The target is a bacterial DUF4276 family protein, possibly a single domain of it.

Target sequence: MTKKSFQELYTGFIFGEGKRDKNFLTALIDLEKFKYHTSKWTFNYSNSSGGSAETILEKCHKESSPYAYDLILCFIDLDKLKEDFPKTWGTKKIEFEKKYENIQIIWQIDNAEDEYKKVLGEIGGKHRLNQEAKKQVDKFINSDFWKRILTPIKNKEKNLDERKKG

Starting minibinder: DDELYRRLDVLNRLFRSREVSRIIIRIAGSRNRRRRRRILAELEDVLMSNVGRGHRRMVRRIFREMRAILSR

The two are predicted to dock like this:
Amino acid sequence: MTKKSFQELYTGFIFGEGKRDKNFLTALIDLEKFKYHTSKWTFNYSNSSGGSAETILEKCHKESSPYAYDLILCFIDLDKLKEDFPKTWGTKKIEFEKKYENIQIIWQIDNAEDEYKKVLGEIGGKHRLNQEAKKQVDKFINSDFWKRILTPIKNKEKNLDERKKG
Amino acid sequence: DDELYRRLDVLNRLFRSREVSRIIIRIAGSRNRRRRRRILAELEDVLMSNVGRGHRRMVRRIFREMRAILSR
Repeated sequence: MTKKSFQELYTGFIFGEGKRDKNFLTALIDLEKFKYHTSKWTFNYSNSSGGSAETILEKCHKESSPYAYDLILCFIDLDKLKEDFPKTWGTKKIEFEKKYENIQIIWQIDNAEDEYKKVLGEIGGKHRLNQEAKKQVDKFINSDFWKRILTPIKNKEKNLDERKKG
Repeated sequence: DDELYRRLDVLNRLFRSREVSRIIIRIAGSRNRRRRRRILAELEDVLMSNVGRGHRRMVRRIFREMRAILSR
């Protein structure tokens, strides 16, 4: 029985709050892709244009569910969850993870800017920090933030590769 | 050819449409580059008519890549 003559591309959907997050994530993932000289993935990127943690998840689910993606990543600021549920955010976090178990939620601790500061340090205000994060995405390759993103990608890749072997 | 089929396979798996699958079979069955381009344009029109807003850019990117492959 003849196998396919080409390496299959795995499909990923990446969803976040806004355009700035999408642009940074696109740059970071594309850089990692070229660094290893092999691409096994194609990603679609979208965003909610703001909203609560629940709204972001609802829109991520709504936009992704008609399609057969191999992996769905949704980026949510933890401080947004804390703001919505000041006394119960820990329980809500687990509740959302269970409710949307087909979505790998990437919690930004406590927001995207905090994740950027952990790598770049204090760089002026929010606007300057976002500009520098986009310009210096290569500095994030060894960060804890990138590891949280990369882990579900590599795990799914491994599982899909093993399924092909049979 | 492998790069073209990789992308057609993505579209086939992602969209799970019999109409898309049938058009992809017609592309694979054609040995003429000009005919392949015409059928590819038909496929793009079908997908763009049915795709959600959050997926239009991805579809356009994939077809741009496939057209570039056919131009080599």

All structures and binding effects described here came from calculation, not from experiment.

The first mutant was D2Q, in binder helix 1, where the aspartate lay against target F6. Predicted affinity was far lower than for the starting design, the initial reference. The binder could not be placed reliably on the target, and the single F6 contact does not explain so large an effect.

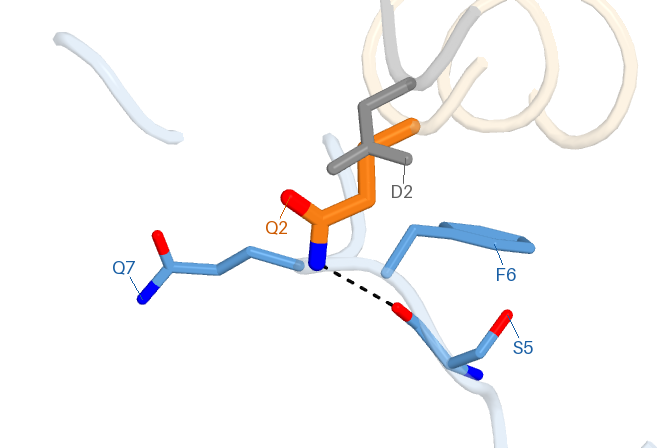
D2Q near target S5, F6 and Q7, with the old side chain gray, the new one orange and target residues blue. Only one of the repeated predictions is pictured each time, with dashes for its possible hydrogen bonds; the description keeps to bonds found in a majority of the models.

The next mutant combined D2F, D9N and L14M in helix 1. Binder D2 and D9 both touched target F6, and D9 formed a salt bridge with target K4 while sitting near the like-charged E8. Binder L14 rested against target T11, Y67 and Y69, with a backbone hydrogen bond to A68. The combination was strongly disfavored by the calculation. No dependable complex emerged, and the blame cannot be assigned to one substitution.

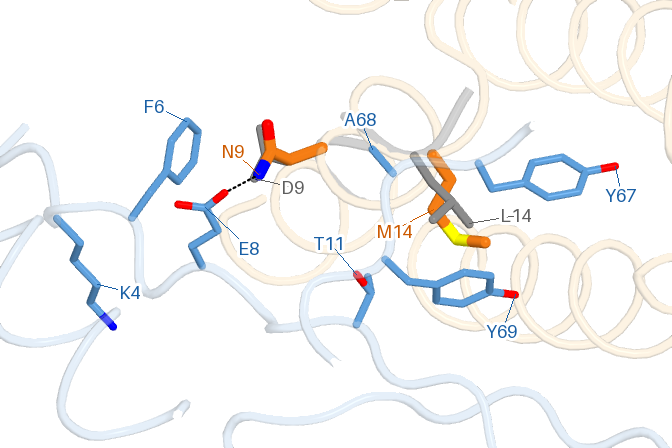
L14M and D9N with target K4, F6, E8, T11, Y67, A68 and Y69.

G54S added a side chain in binder helix 4, where the glycine backbone hydrogen-bonded to target N44. This was predicted to improve binding, and the mutant became the reference. Serine kept the backbone bond and added a hydrogen bond to target E63. A small hydroxyl group probably suited the spot because it could reach the carboxylate without crowding.

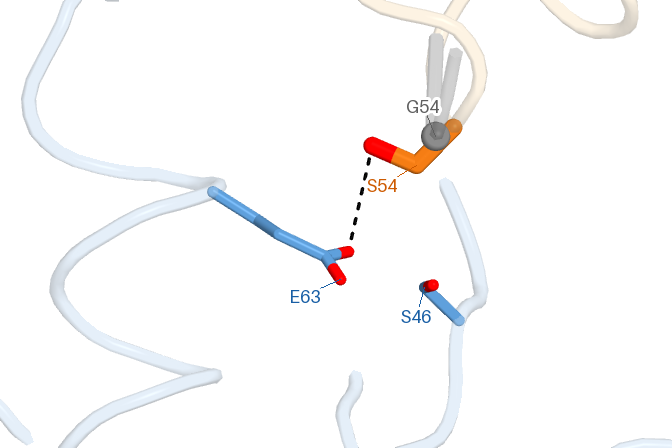
G54S beside target S46 and E63.

In the same helix, M58Q replaced a methionine that leaned on target N44. It was expected to reduce affinity sharply, and the binder's position became uncertain. Glutamine is similar in length but much more polar, which suggests that this strand of the target preferred a nonpolar partner.

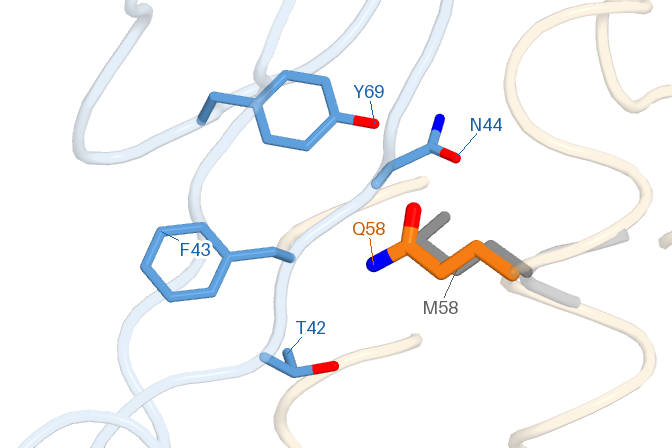
M58Q overlaid on the reference complex, with target T42, F43, N44 and Y69.

G52E altered a binder loop residue whose backbone hydrogen-bonded to target Y67. Predicted affinity fell a long way. The glutamate only grazed target E63 and Y67, and the backbone bond was gone. Repulsion from the acidic E63 was a plausible cause.

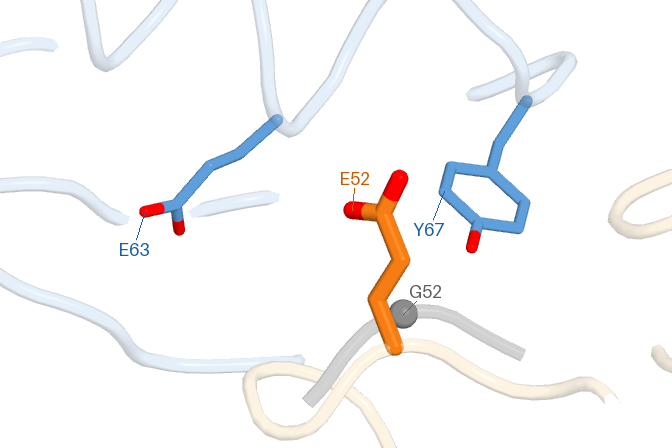
G52E with target E63 and Y67.

R6I changed a helix 1 arginine that lay along target F6 and L9 and hydrogen-bonded to the backbones of target Q7 and S39. The substitution was predicted to be very damaging, and no trustworthy binding mode was found. A short, branched isoleucine probably lacked both the reach and the hydrogen-bond donors these loops called for.

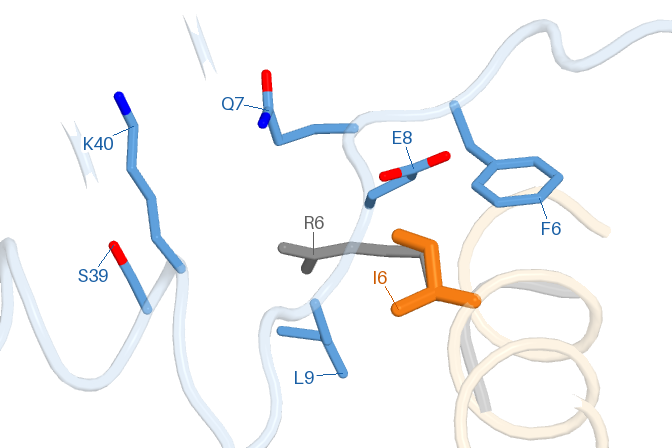
R6I superimposed on the reference complex, among target F6, Q7, E8, L9, S39 and K40.

L14Q took on its own the binder leucine nestled among target T11, Y67 and Y69. The calculation strongly disfavored it. The model no longer settled on a clear arrangement, likely because a polar amide was a poor filler for a site lined by two aromatic rings.

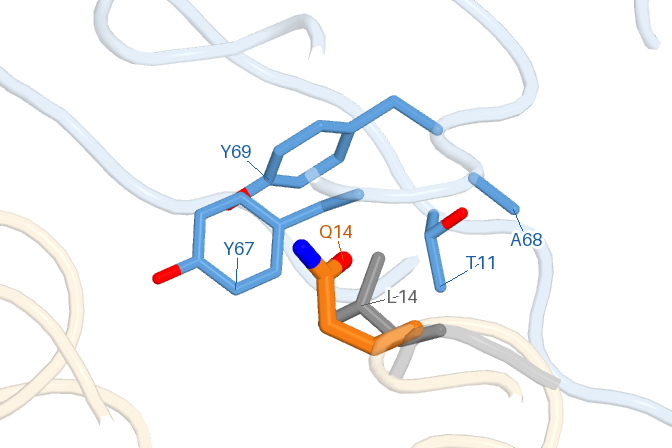
L14Q overlaid on the reference complex, with target T11, Y67, A68 and Y69.

R7E, R13S and A28V were made together. Binder R7 only brushed target L9, and A28, in helix 2, had no lasting target contact. Binder R13 formed a salt bridge with target D70 and a hydrogen bond to the L9 backbone, close to the positive K4. The trio was predicted to impair binding severely, leaving the complex ill-defined. R13 had the most to lose, although this mutant did not isolate it.

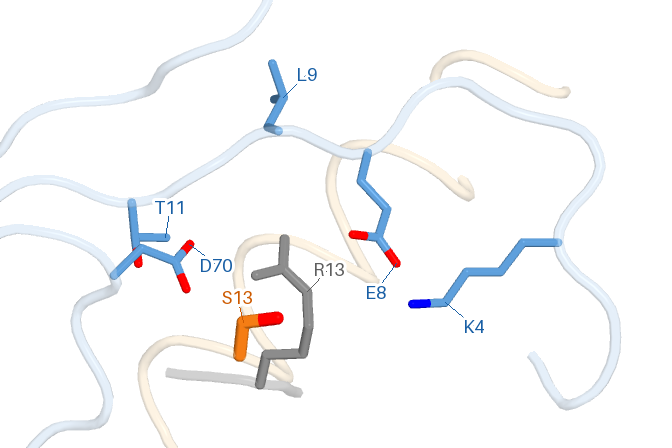
R13S superimposed on the reference complex, with target K4, E8, L9, T11 and D70.

Another mutant joined R6I with D9V and R16E. Binder R6 and D9 held the target's N-terminal loop, while R16, in a binder loop, touched target A68 and hydrogen-bonded to the backbones of S65 and P66. Predicted affinity was much lower, with no reliable placement of the binder. Since R6I had done this alone, little could be learned about the other two substitutions.

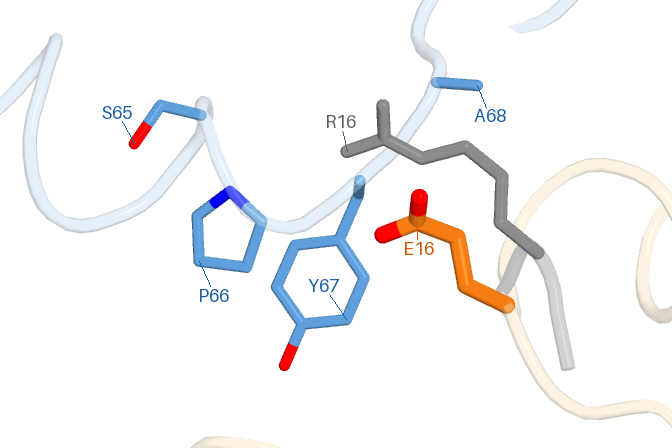
R16E overlaid on the reference complex, near target S65, P66, Y67 and A68.

M58F returned to the binder methionine on target N44. The substitution was predicted to be advantageous and joined G54S in the reference. The ring spread across target T42, F43 and N44. Elsewhere, binder D9 and L14 made closer contact with target K4 and A68, respectively, while binder R61 lost its hydrogen bond to T42. A broad nonpolar face apparently covered the strand better, consistent with the glutamine result.

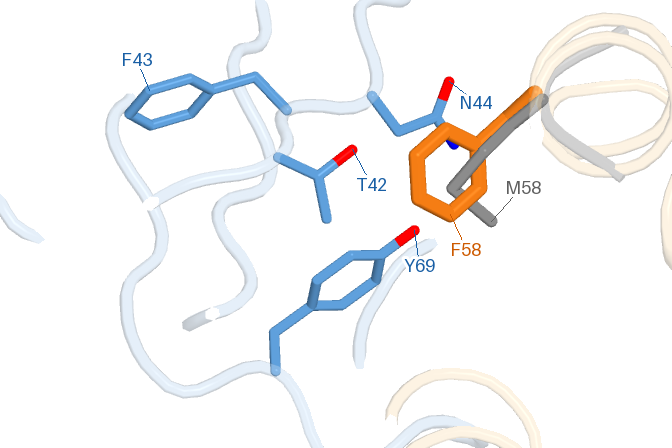
M58F with target T42, F43, N44 and Y69.

R7Y, S17N and G52M came next. Binder R7 now rested on target L9, loop residue S17 made no persistent contact, and G52 had its backbone bond to target Y67. The set was expected to enhance affinity, and all three were carried into the reference. Binder Y7 stayed on target L9 and N17 remained uninvolved, while M52 kept the backbone bond and lay against target E63 and Y67. Binder D2 gained a hydrogen bond to target S5, whereas R6 lost its bond to S39 and D9 drew back slightly from K4. An uncharged, flexible methionine may have fitted where glutamate had not, but its share of the gain was not separated out.

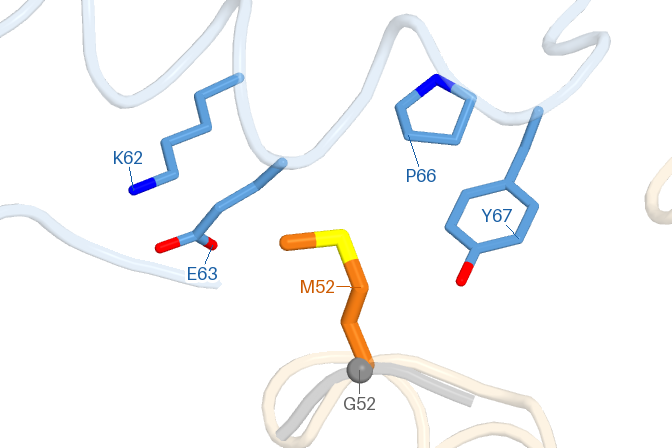
G52M near target K62, E63, P66 and Y67.

D2Y, D9W and M52Y introduced three aromatic rings. They replaced the binder residues that bonded to target S5, paired with K4, and covered E63 and Y67, respectively. Predicted affinity was lower, so the reference stood. Binder Y2 touched target F6 and bonded to the Q7 backbone, W9 touched F6 and E8 and hydrogen-bonded to E8, and Y52 extended its contact to P66. Binder R6 also regained its bond to S39. These additions may not have repaid the lost S5 and K4 interactions, though the contacts leave the cause unclear.

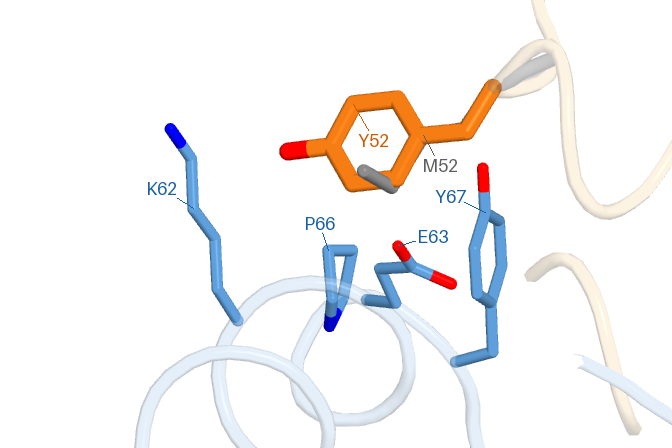
M52Y with target K62, E63, P66 and Y67.

A28L, M52G and F58L changed one binder residue with no regular target contact, along with the methionine on target E63 and Y67 and the phenylalanine on T42 to N44. This mutant was heavily disfavored by the calculation. The binder adopted a different orientation, in which G52 and L58 were out of contact and L28 skimmed target N44 and Y67. Glycine had served at position 52 before, so shrinking both contact residues at once may have mattered, but A28L cannot be excluded.

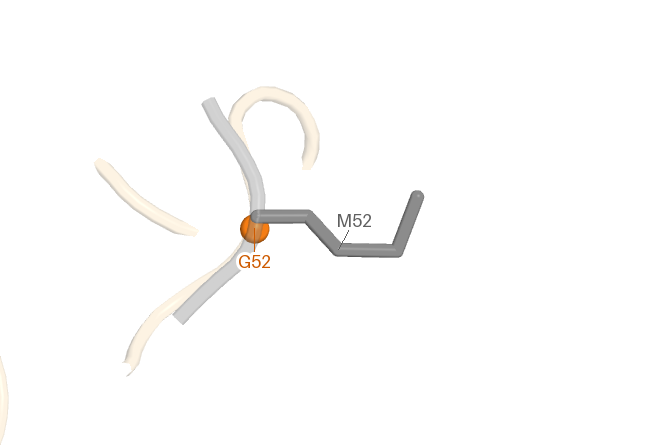
M52G with the two binder models superimposed and no target residue near enough to draw.

R13Q singled out the binder arginine that engaged target D70 and the L9 backbone. It was predicted to impair binding greatly. The binder docked differently, and the glutamine found no stable partner. Together with the serine-containing mutant, this suggested that the long, positive side chain anchored helix 1, despite the nearby target K4.

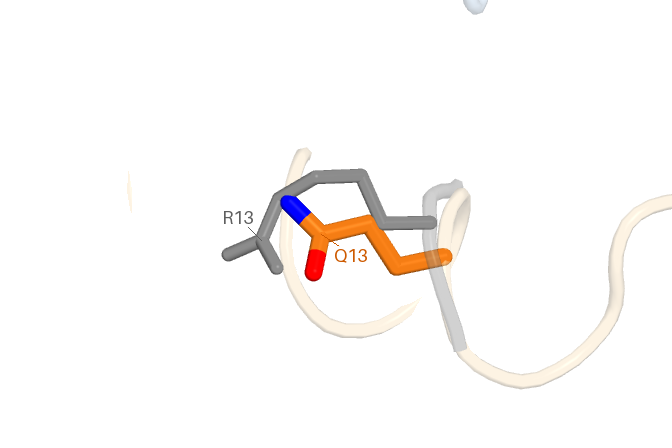
R13Q with the two binder models superimposed and no target residue within drawing range.

R16K exchanged the binder arginine that touched target A68 and bonded to the P66 backbone. It was predicted to be tolerated, with essentially no change, and was not adopted. Lysine kept the A68 contact but not the hydrogen bond. Binder R6 recovered its bond to target S39, and D9 lost its salt bridge to K4. Either these shifts offset each other or none was decisive.

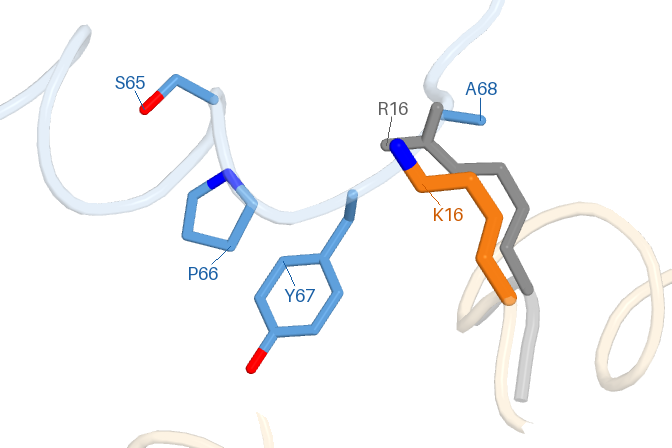
R16K beside target S65, P66, Y67 and A68.

R6K, D9E and I24E were combined. Binder R6 lay along target F6, Q7 and L9 and bonded to the Q7 backbone, D9 paired with target K4, and I24, in helix 2, touched target M1. The mutant was expected to reduce affinity and was not kept. Binder E9 reproduced the aspartate's contacts, but K6 lost Q7 and E24 lost M1. Either loss could have contributed.

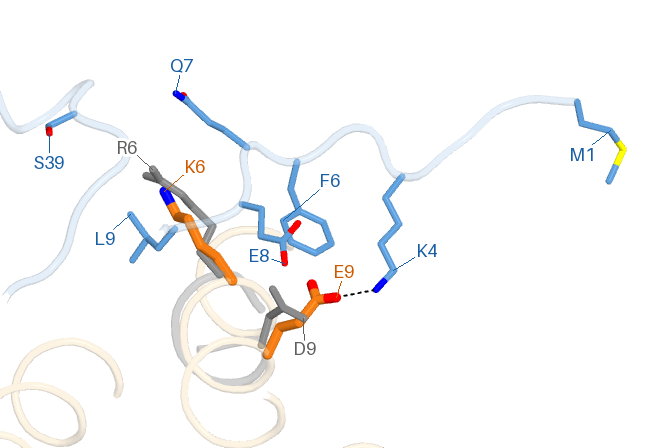
R6K and D9E with target M1, K4, F6, Q7, E8, L9 and S39.

The best design overall carried R7Y, S17N, G52M, G54S and M58F. Its predicted affinity was far higher than that of the start, and its interface was modelled with confidence.

Final sequence: DDELYRYLDVLNRLFRNREVSRIIIRIAGSRNRRRRRRILAELEDVLMSNVMRSHRRFVRRIFREMRAILSR

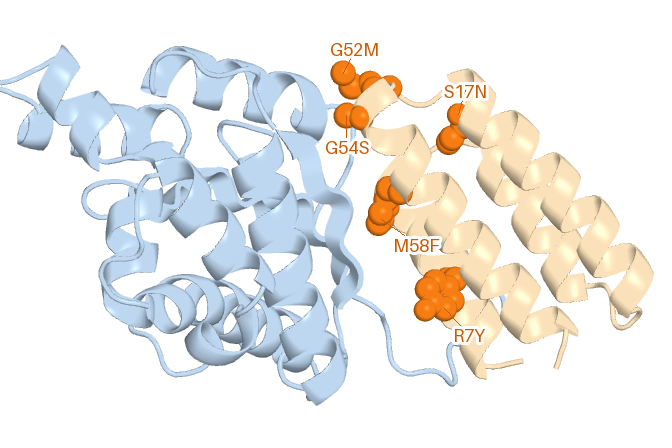
The whole final complex, with the target pale blue, the binder pale orange and the substituted side chains as orange spheres.

For this target, the predictions favor a binder that holds the N-terminal loop, the T42–N44 strand and the E63–D70 stretch together. In binder helix 1, they favor arginine at 6 for the target's loop backbone, arginine at 13 for D70, and leucine at 14 between T11 and the tyrosines. Aspartate was preferred at binder position 2 for unclear reasons, and an acid at 9 with less direct support. Position 16 accepted either arginine or lysine.

Around binder helix 4, the calculations favor a small hydrogen-bond donor at 54 for target E63, a broad nonpolar ring at 58 over the strand, and probably methionine at 52. Binder H55, bonded to target N44 and Y69, looked central but was never varied. They argue against glutamine at binder positions 2, 13, 14 or 58, an acid at 52, and isoleucine at 6, and they show that adding aromatic bulk need not raise predicted affinity.